Nanobody substitutions against a DUF7660 domain-containing protein

Target, a DUF7660 domain-containing protein from Bacteroidota: MGNNTLPEEVTDRKSFVEFCNSLRTEFNADNDSWKNNTLSTFLEALESYANDIQGYYNNNHLGINADIPTWRTFAAILRGASIYE

Starting nanobody, numbered sequentially along the chain: QVQLVESGGGSVQAGGSLRLSCAASGSTSRIQLYGWFRQAPGKEREGVAALVKATGKTYYANSVKGRFTVSLDNAKNTVYLQMNSLKPEDTALYYCAAVHMPLGSVFSPNNYDYWGQGTQVTVSA

Predicted structure:
Amino acid sequence: MGNNTLPEEVTDRKSFVEFCNSLRTEFNADNDSWKNNTLSTFLEALESYANDIQGYYNNNHLGINADIPTWRTFAAILRGASIYE
Amino acid sequence: QVQLVESGGGSVQAGGSLRLSCAASGSTSRIQLYGWFRQAPGKEREGVAALVKATGKTYYANSVKGRFTVSLDNAKNTVYLQMNSLKPEDTALYYCAAVHMPLGSVFSPNNYDYWGQGTQVTVSA
């Protein structure tokens, strides 16, 4: 019964929809847990993390090219935007 | 920054139980994943268990499934590892780890940014 909450597990459109549902559920339950809990701050963080994520992939030794669009990378950017600064 | 402090290690006979604790402090609201790792002498650090903070979803290495349980007390920012039916091969230094933005395998040490000092678990035959 686990939610699809980790970007590594997001591999197709269906798992991406499930991932988005878990983000929405988390926010609605306690939006103060998100550092970026307004649309403006979330979008700013989304831009910043999308720009920086290749470095994080490299530091984690994942061998992922962030310039290749994948459901996993889209999920990772969304997950990070909730707290990235 | 996050600080992690483990406790609860010790010596126990095979078949026994121990509960490890990991107290988190600092920017704990940003933690998205906790992990437990262990390292036996001469071996590489290996992932044992993990817990997703937001959902409580748990992951276990095959070697510990059914024997170990990871849990979180959010009010205390404390992660626990309940270790039952301990075996001599569970002898190791156990580490708590945490990360804000988990990108890879929950069992890969490279995917965790913050680490505790470790607590020793020794299981005698």
């Amino acid at each position: 019964m686990g939610n699809n909450t980790l970007p590594e597990e997001v591999t197709d459109r269906k798992s991406f929809v499930e991932f988005c549902n878990s983000l929405r559920t988390e926010f609605n339950a306690d939006n103060d847990s998100w550092k970026n809990n307004t649309l403006s701050t979330f979008l700013e963080a989304l831009e910043s993390y999308a720009n920086d994520i290749q470095g994080y992939y490299n530091n984690n030794h994942l061998g992922i090219n962030a310039d290749i669009p994948t459901w996993r990378t889209f999920a990772a950017i969304l997950r990070g935007a909730s707290i990235y600064e | 920054q996050v600080q992690l402090v483990e406790s609860g290690g010790g010596s126990v006979q095979a078949g026994g139980s121990l509960r490890l604790s990991c107290a988190a402090s600092g920017s704990t609201s940003r933690i998205q994943l906790y992990g437990w790792f262990r390292q036996a002498p001469g071996k590489e650090r290996e992932g044992v268990a993990a817990l997703v903070k937001a959902t409580g979803k748990t992951y276990y290495a095959n070697s510990v499934k059914g024997r170990f349980t990871v849990s979180l007390d959010n009010a205390k920012n404390t992660v626990y590892l309940q270790m039952n039916s301990l075996k001599p091969e569970d002898t190791a230094l156990y580490y708590c780890a945490a990360v804000h933005m988990p990108l890879g395998s929950v069992f890969s040490p490279n995917n965790y940014d913050y680490w505790g000092q470790g607590t020793q678990v020794t299981v005698s035959a």

All structures and binding effects here are model predictions, and experiments might show something different.

Trial 1. Y59F removed the hydroxyl from a CDR2 tyrosine that lay against target L6 and E9 and hydrogen-bonded to E9. The variant was predicted to bind worse than the starting design, which remained the baseline. F59 still met L6 but lost E9, suggesting that the hydroxyl's bond to the carboxylate mattered. A new hydrogen bond from the backbone of binder S105 to target E8 did not compensate.

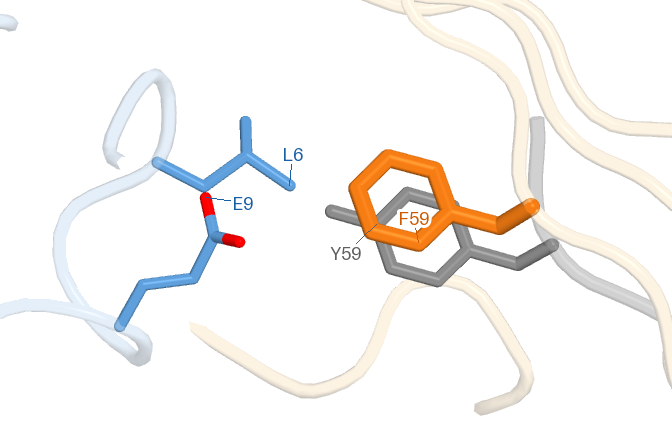
Y59F beside target L6 and E9, with the old side chain in gray, the new one in orange and target residues in blue. Each close-up shows one of several predicted models, with close polar atoms joined by dashes; only those that persist from model to model count as bonds in the text.

Trial 2. S29G, R30K, Y59M and L103Q were made together. In CDR1, S29 had grazed target S33, and R30 had rested on target K35 and I83. Y59 had bonded to target E9, while L103 in CDR3 had nestled against target Y56 and Y57, its backbone hydrogen-bonded to target R72. By the model, this variant was far less likely to bind, and it could not be placed reliably. Losing the hydroxyl at 59 and making 103 polar were both plausible causes.

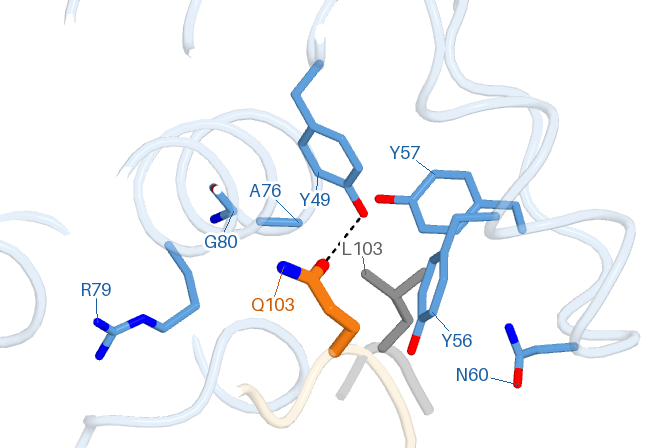
L103Q among target residues including Y56, Y57 and A76.

Trial 3. Y59E put an acid in place of the tyrosine that contacted target L6 and E9. Predicted binding was much worse, with no dependable pose. Glutamate probably repelled E9 while also giving up the ring that covered L6, which would explain a larger loss than with phenylalanine.

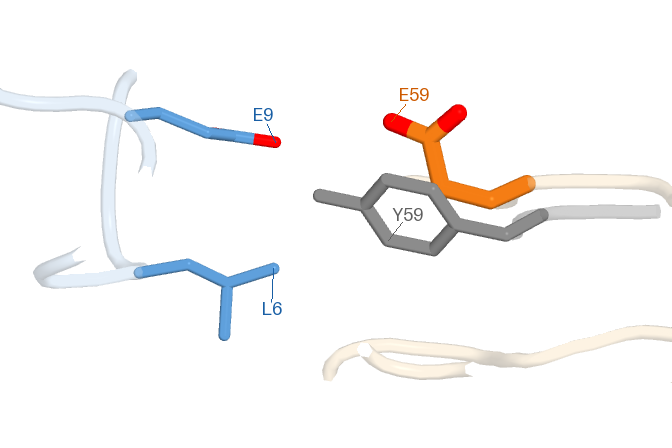
Y59E with target L6 and E9.

Trial 4. This trial combined V52I in CDR2 with H100Y, L103F and N111Q in CDR3. V52 had sat against target L6, and L103 against target Y56 and Y57; H100 had only brushed target I83, and N111 target N60 and L62. The combination was predicted to bind far worse, and its position on the target was uncertain. Every replacement was larger, so crowding was possible, but no single substitution could be blamed.

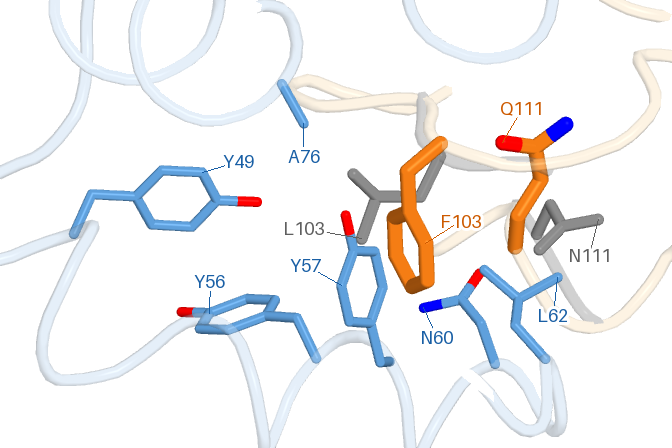
L103F and N111Q laid onto the baseline pose, near target Y56, Y57, N60 and L62.

Trial 5. G104K added a long, charged side chain where a CDR3 glycine had lightly touched target E8, L62 and R72. The model judged binding much less likely and settled on no clear arrangement. Although E8 offered an opposite charge, lysine may have lacked room, repelled R72 or disturbed a backbone shape that needed glycine.

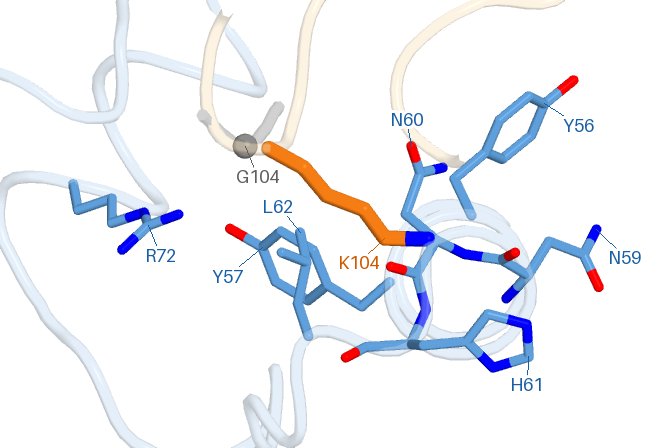
G104K laid onto the baseline pose, near target N60, H61, L62 and R72.

Trial 6. S29T, R30G, V52I and N110S spanned all three CDRs. S29 had skimmed target S33, R30 had met target K35 and I83, V52 target L6, and N110 target H61. Together they were predicted to bind far worse, leaving no trustworthy pose. Glycine removed the side chain covering K35 and I83, a possible cause. V52I had also appeared in trial 4, but was never tested alone.

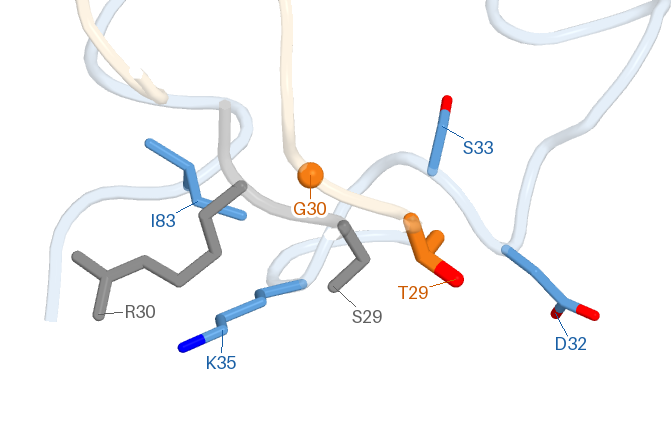
R30G and S29T with target D32, S33, K35 and I83.

Trial 7. Q32Y replaced a CDR1 glutamine that lay along target R79 and hydrogen-bonded to it. The variant was predicted to bind about as well as the baseline, so Q32 stayed. Y32 kept both interactions with R79, reached target L6 and E26, and hydrogen-bonded to E26. The site evidently had room for a ring with a polar tip, though the contacts did not explain why the extra reach brought no gain.

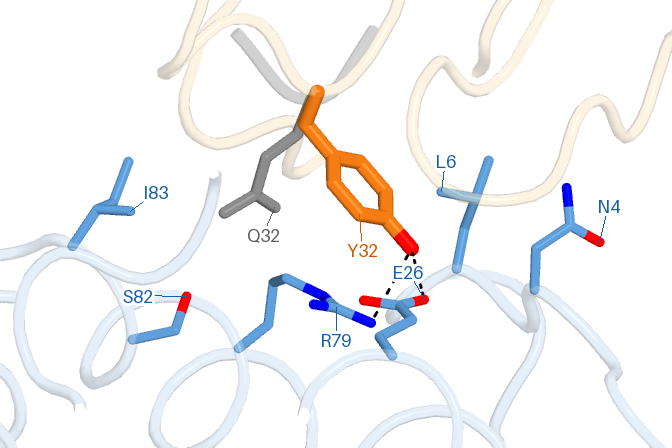
Q32Y with target L6, E26 and R79.

Trial 8. S105I placed a branched hydrophobic side chain at a CDR3 position that had made only slight contact with target E8. This made the nanobody far less likely to bind, by the model, and no reliable pose emerged. Isoleucine may have been too bulky for the loop, or a poor neighbor for a carboxylate that favors polar surroundings.

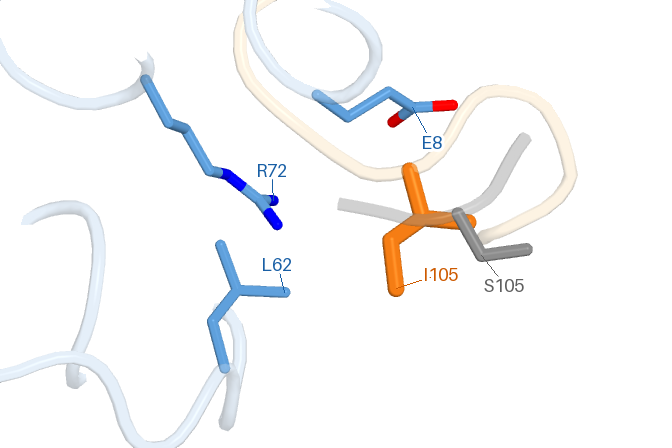
S105I with target E8, L62 and R72.

Trial 9. R30Y exchanged the CDR1 arginine lying against target K35 and I83 for tyrosine. The variant was predicted to bind better and became the baseline. Y30 kept those contacts and added target S33. Its ring probably suited I83 and the hydrocarbon stretch of K35, and removing a positive charge beside that lysine may also have helped.

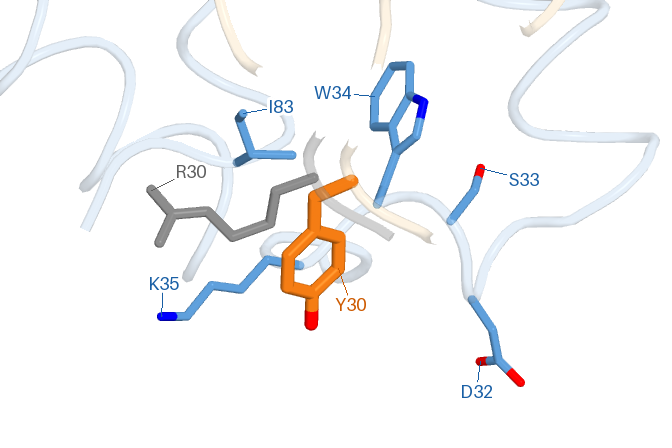
R30Y with target S33, K35 and I83.

Trial 10. P102L altered the CDR3 proline that rested on target L6. Compared with the new baseline, it was predicted to bind much worse, and the model could not position it with confidence. Leucine is also hydrophobic, so the likelier problem was its larger size or the loss of proline's restraint on the loop.

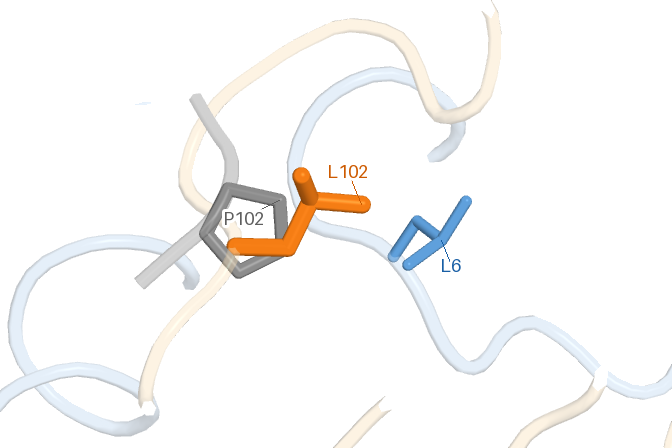
P102L beside target L6.

Trial 11. N111T changed a CDR3 asparagine at the edge of the interface, in faint contact with target N60. By the model, the variant was more likely to bind, and the substitution was carried forward alongside R30Y. T111 touched N60 just as lightly, so the contacts did not explain the gain. An effect of the branched side chain on loop shape was one possibility.

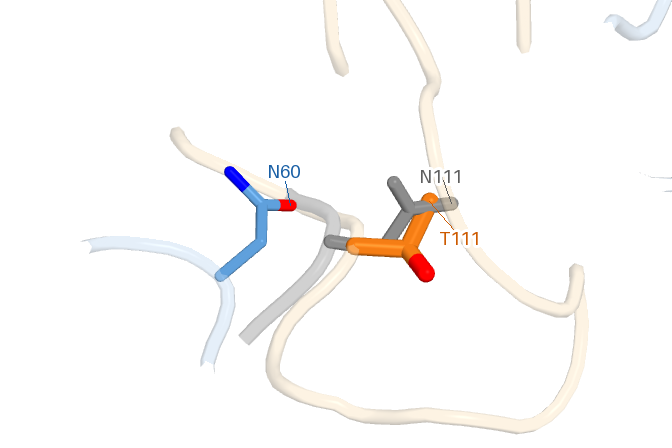
N111T beside target N60.

Trial 12. S29R in CDR1 and K53R in CDR2 were combined with M101V and V106P in CDR3. S29 had grazed target S33, K53 had lacked a steady partner, and V106 had brushed target L6. M101 had reached across target Y49, Y56, G80, I83 and Y84. The set was predicted to bind better, and all four substitutions entered the baseline. V101 retained only G80 and I83, while P106 sat more firmly on L6. R29 lightly touched target D32 and S33, and R53 target S33. Elsewhere, binder Q32 gained a hydrogen bond to target S82, binder L33 met target L6, and binder V52 met target T5. A smaller residue at 101 and a stiffer CDR3 may have let the nanobody seat better, but the individual effects were not separated.

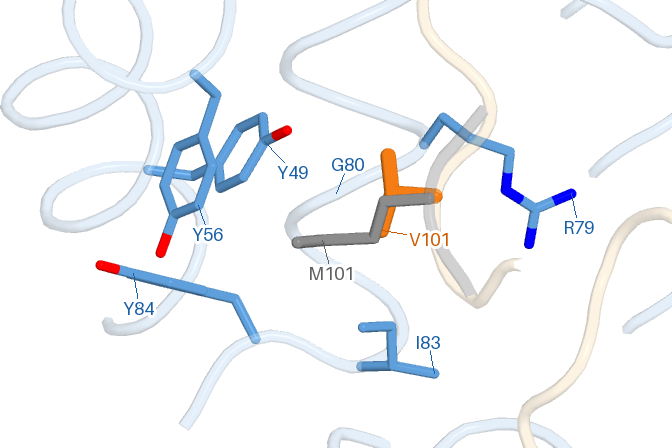
M101V with target Y49, Y56, G80, I83 and Y84.

Trial 13. T55L replaced a CDR2 threonine that leaned on target T5. Predicted binding was essentially unchanged, and the baseline kept T55. L55 lay against target S22, T25 and E26 instead of T5, while binder L33 lost its contact with target L6. The gains and losses may simply have cancelled.

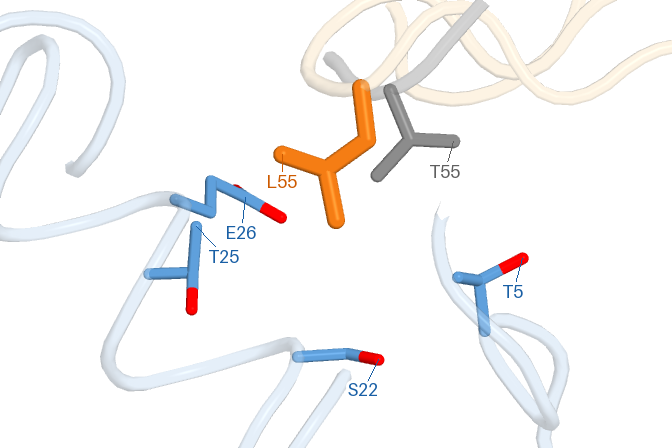
T55L with target T5, S22, T25 and E26.

Trial 14. G104P substituted proline for the glycine lying loosely beside target E8, L62 and R72. The variant was far less likely to bind, by the model, and had no well-defined pose. Since uncharged proline fared as poorly as lysine, a need for glycine's small size or backbone freedom explained both results better than charge did.

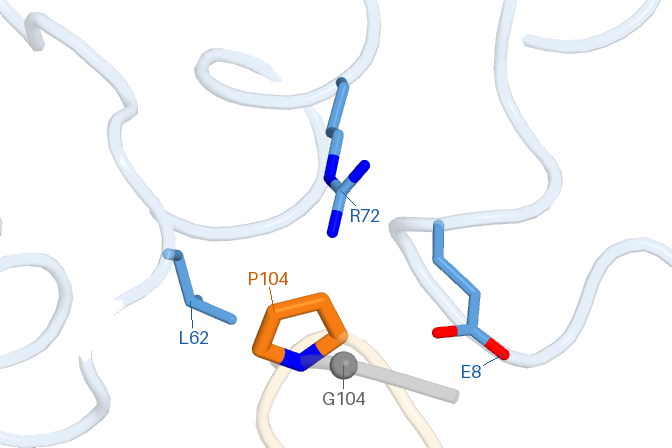
G104P with target E8, L62 and R72.

Trial 15. L103W enlarged the leucine that by now contacted target Y56, Y57 and A76, with its backbone still bonded to target R72. The model predicted much worse binding. W103 kept Y56 and met target N60 and L62, but lost Y57, A76 and the hydrogen bond. The indole apparently could not fit where leucine had, and may have pulled the backbone away from R72.

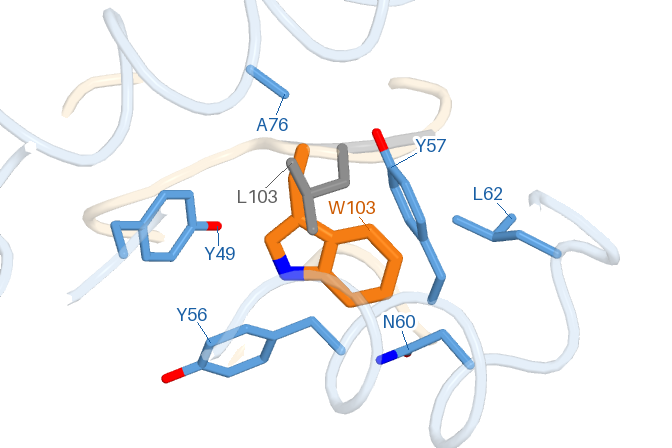
L103W with target Y56, Y57, N60, L62 and A76.

Trial 16. R29W, Y30M, Y59R and L103I were introduced together. R29 had skimmed target D32 and S33, and Y30 had covered target S33, K35 and I83. Y59 had engaged target L6 and E9, and L103 target Y56, Y57, A76 and R72. This design was predicted to bind far worse and could not be placed reliably. Losing the tyrosine rings or shifting the branch point at 103 could have contributed; any attraction between R59 and E9 was not enough.

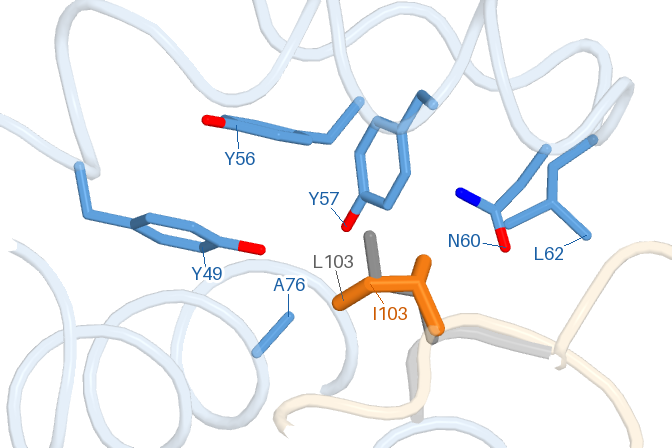
L103I laid onto the baseline pose, near target Y56, Y57 and A76.

Trial 17. This trial joined Y30F, K57R, L103P and S105R. Y30 had lain against target S33, K35 and I83, while K57 in CDR2 had formed a salt bridge with target E9 and a hydrogen bond to the backbone of target N3. L103 had occupied its site by target Y56, Y57 and A76, and S105 had grazed target E8. By the model, binding became much less likely, with the pose unresolved. Proline at 103 and added bulk at 105 were the likelier causes, given trials 15 and 8, though neither was isolated.

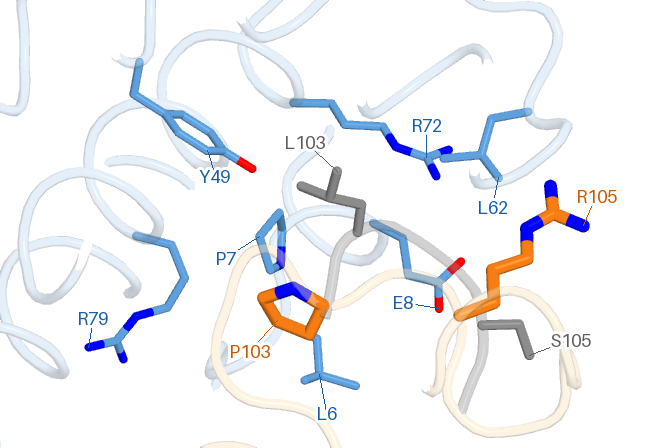
L103P and S105R laid onto the baseline pose, near target E8, L62 and R72.

The best design was the baseline from trial 12, carrying S29R, R30Y, K53R, M101V, V106P and N111T. It was predicted to bind far better than the start, with a confidently modelled interface.

Final sequence: QVQLVESGGGSVQAGGSLRLSCAASGSTRYIQLYGWFRQAPGKEREGVAALVRATGKTYYANSVKGRFTVSLDNAKNTVYLQMNSLKPEDTALYYCAAVHVPLGSPFSPNTYDYWGQGTQVTVSA

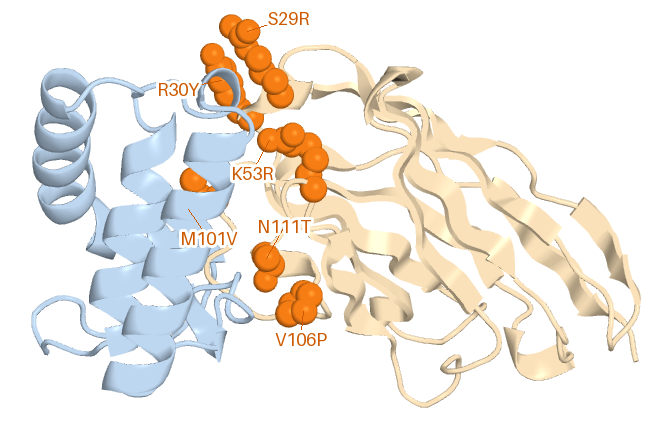
The final complex, with the target in pale blue, the binder in pale orange and side chains that differ from the start as orange spheres.

Against this target, the predictions favored a close-fitting CDR3 with leucine at 103, meeting the helical target residues Y56, Y57 and A76 and bonding through its backbone to R72. They favored keeping P102, G104 and a small polar residue at 105 around it. Target L6 drew nonpolar contacts from binder L33, Y59, P102 and P106, while target E9 was served by hydrogen-bond donors, the Y59 hydroxyl and the positively charged K57. In CDR1, tyrosine at 30 was preferred to arginine over target K35 and I83, and either glutamine or tyrosine at 32 could bond to target R79. Valine at 101 sufficed against target G80 and I83, at least with its accompanying substitutions. Threonine was favored over asparagine at 111, and position 55 accepted threonine or leucine. The predictions argued against removing the hydroxyl at 59, placing an acid beside target E9, or adding bulk at binder positions 102 to 105.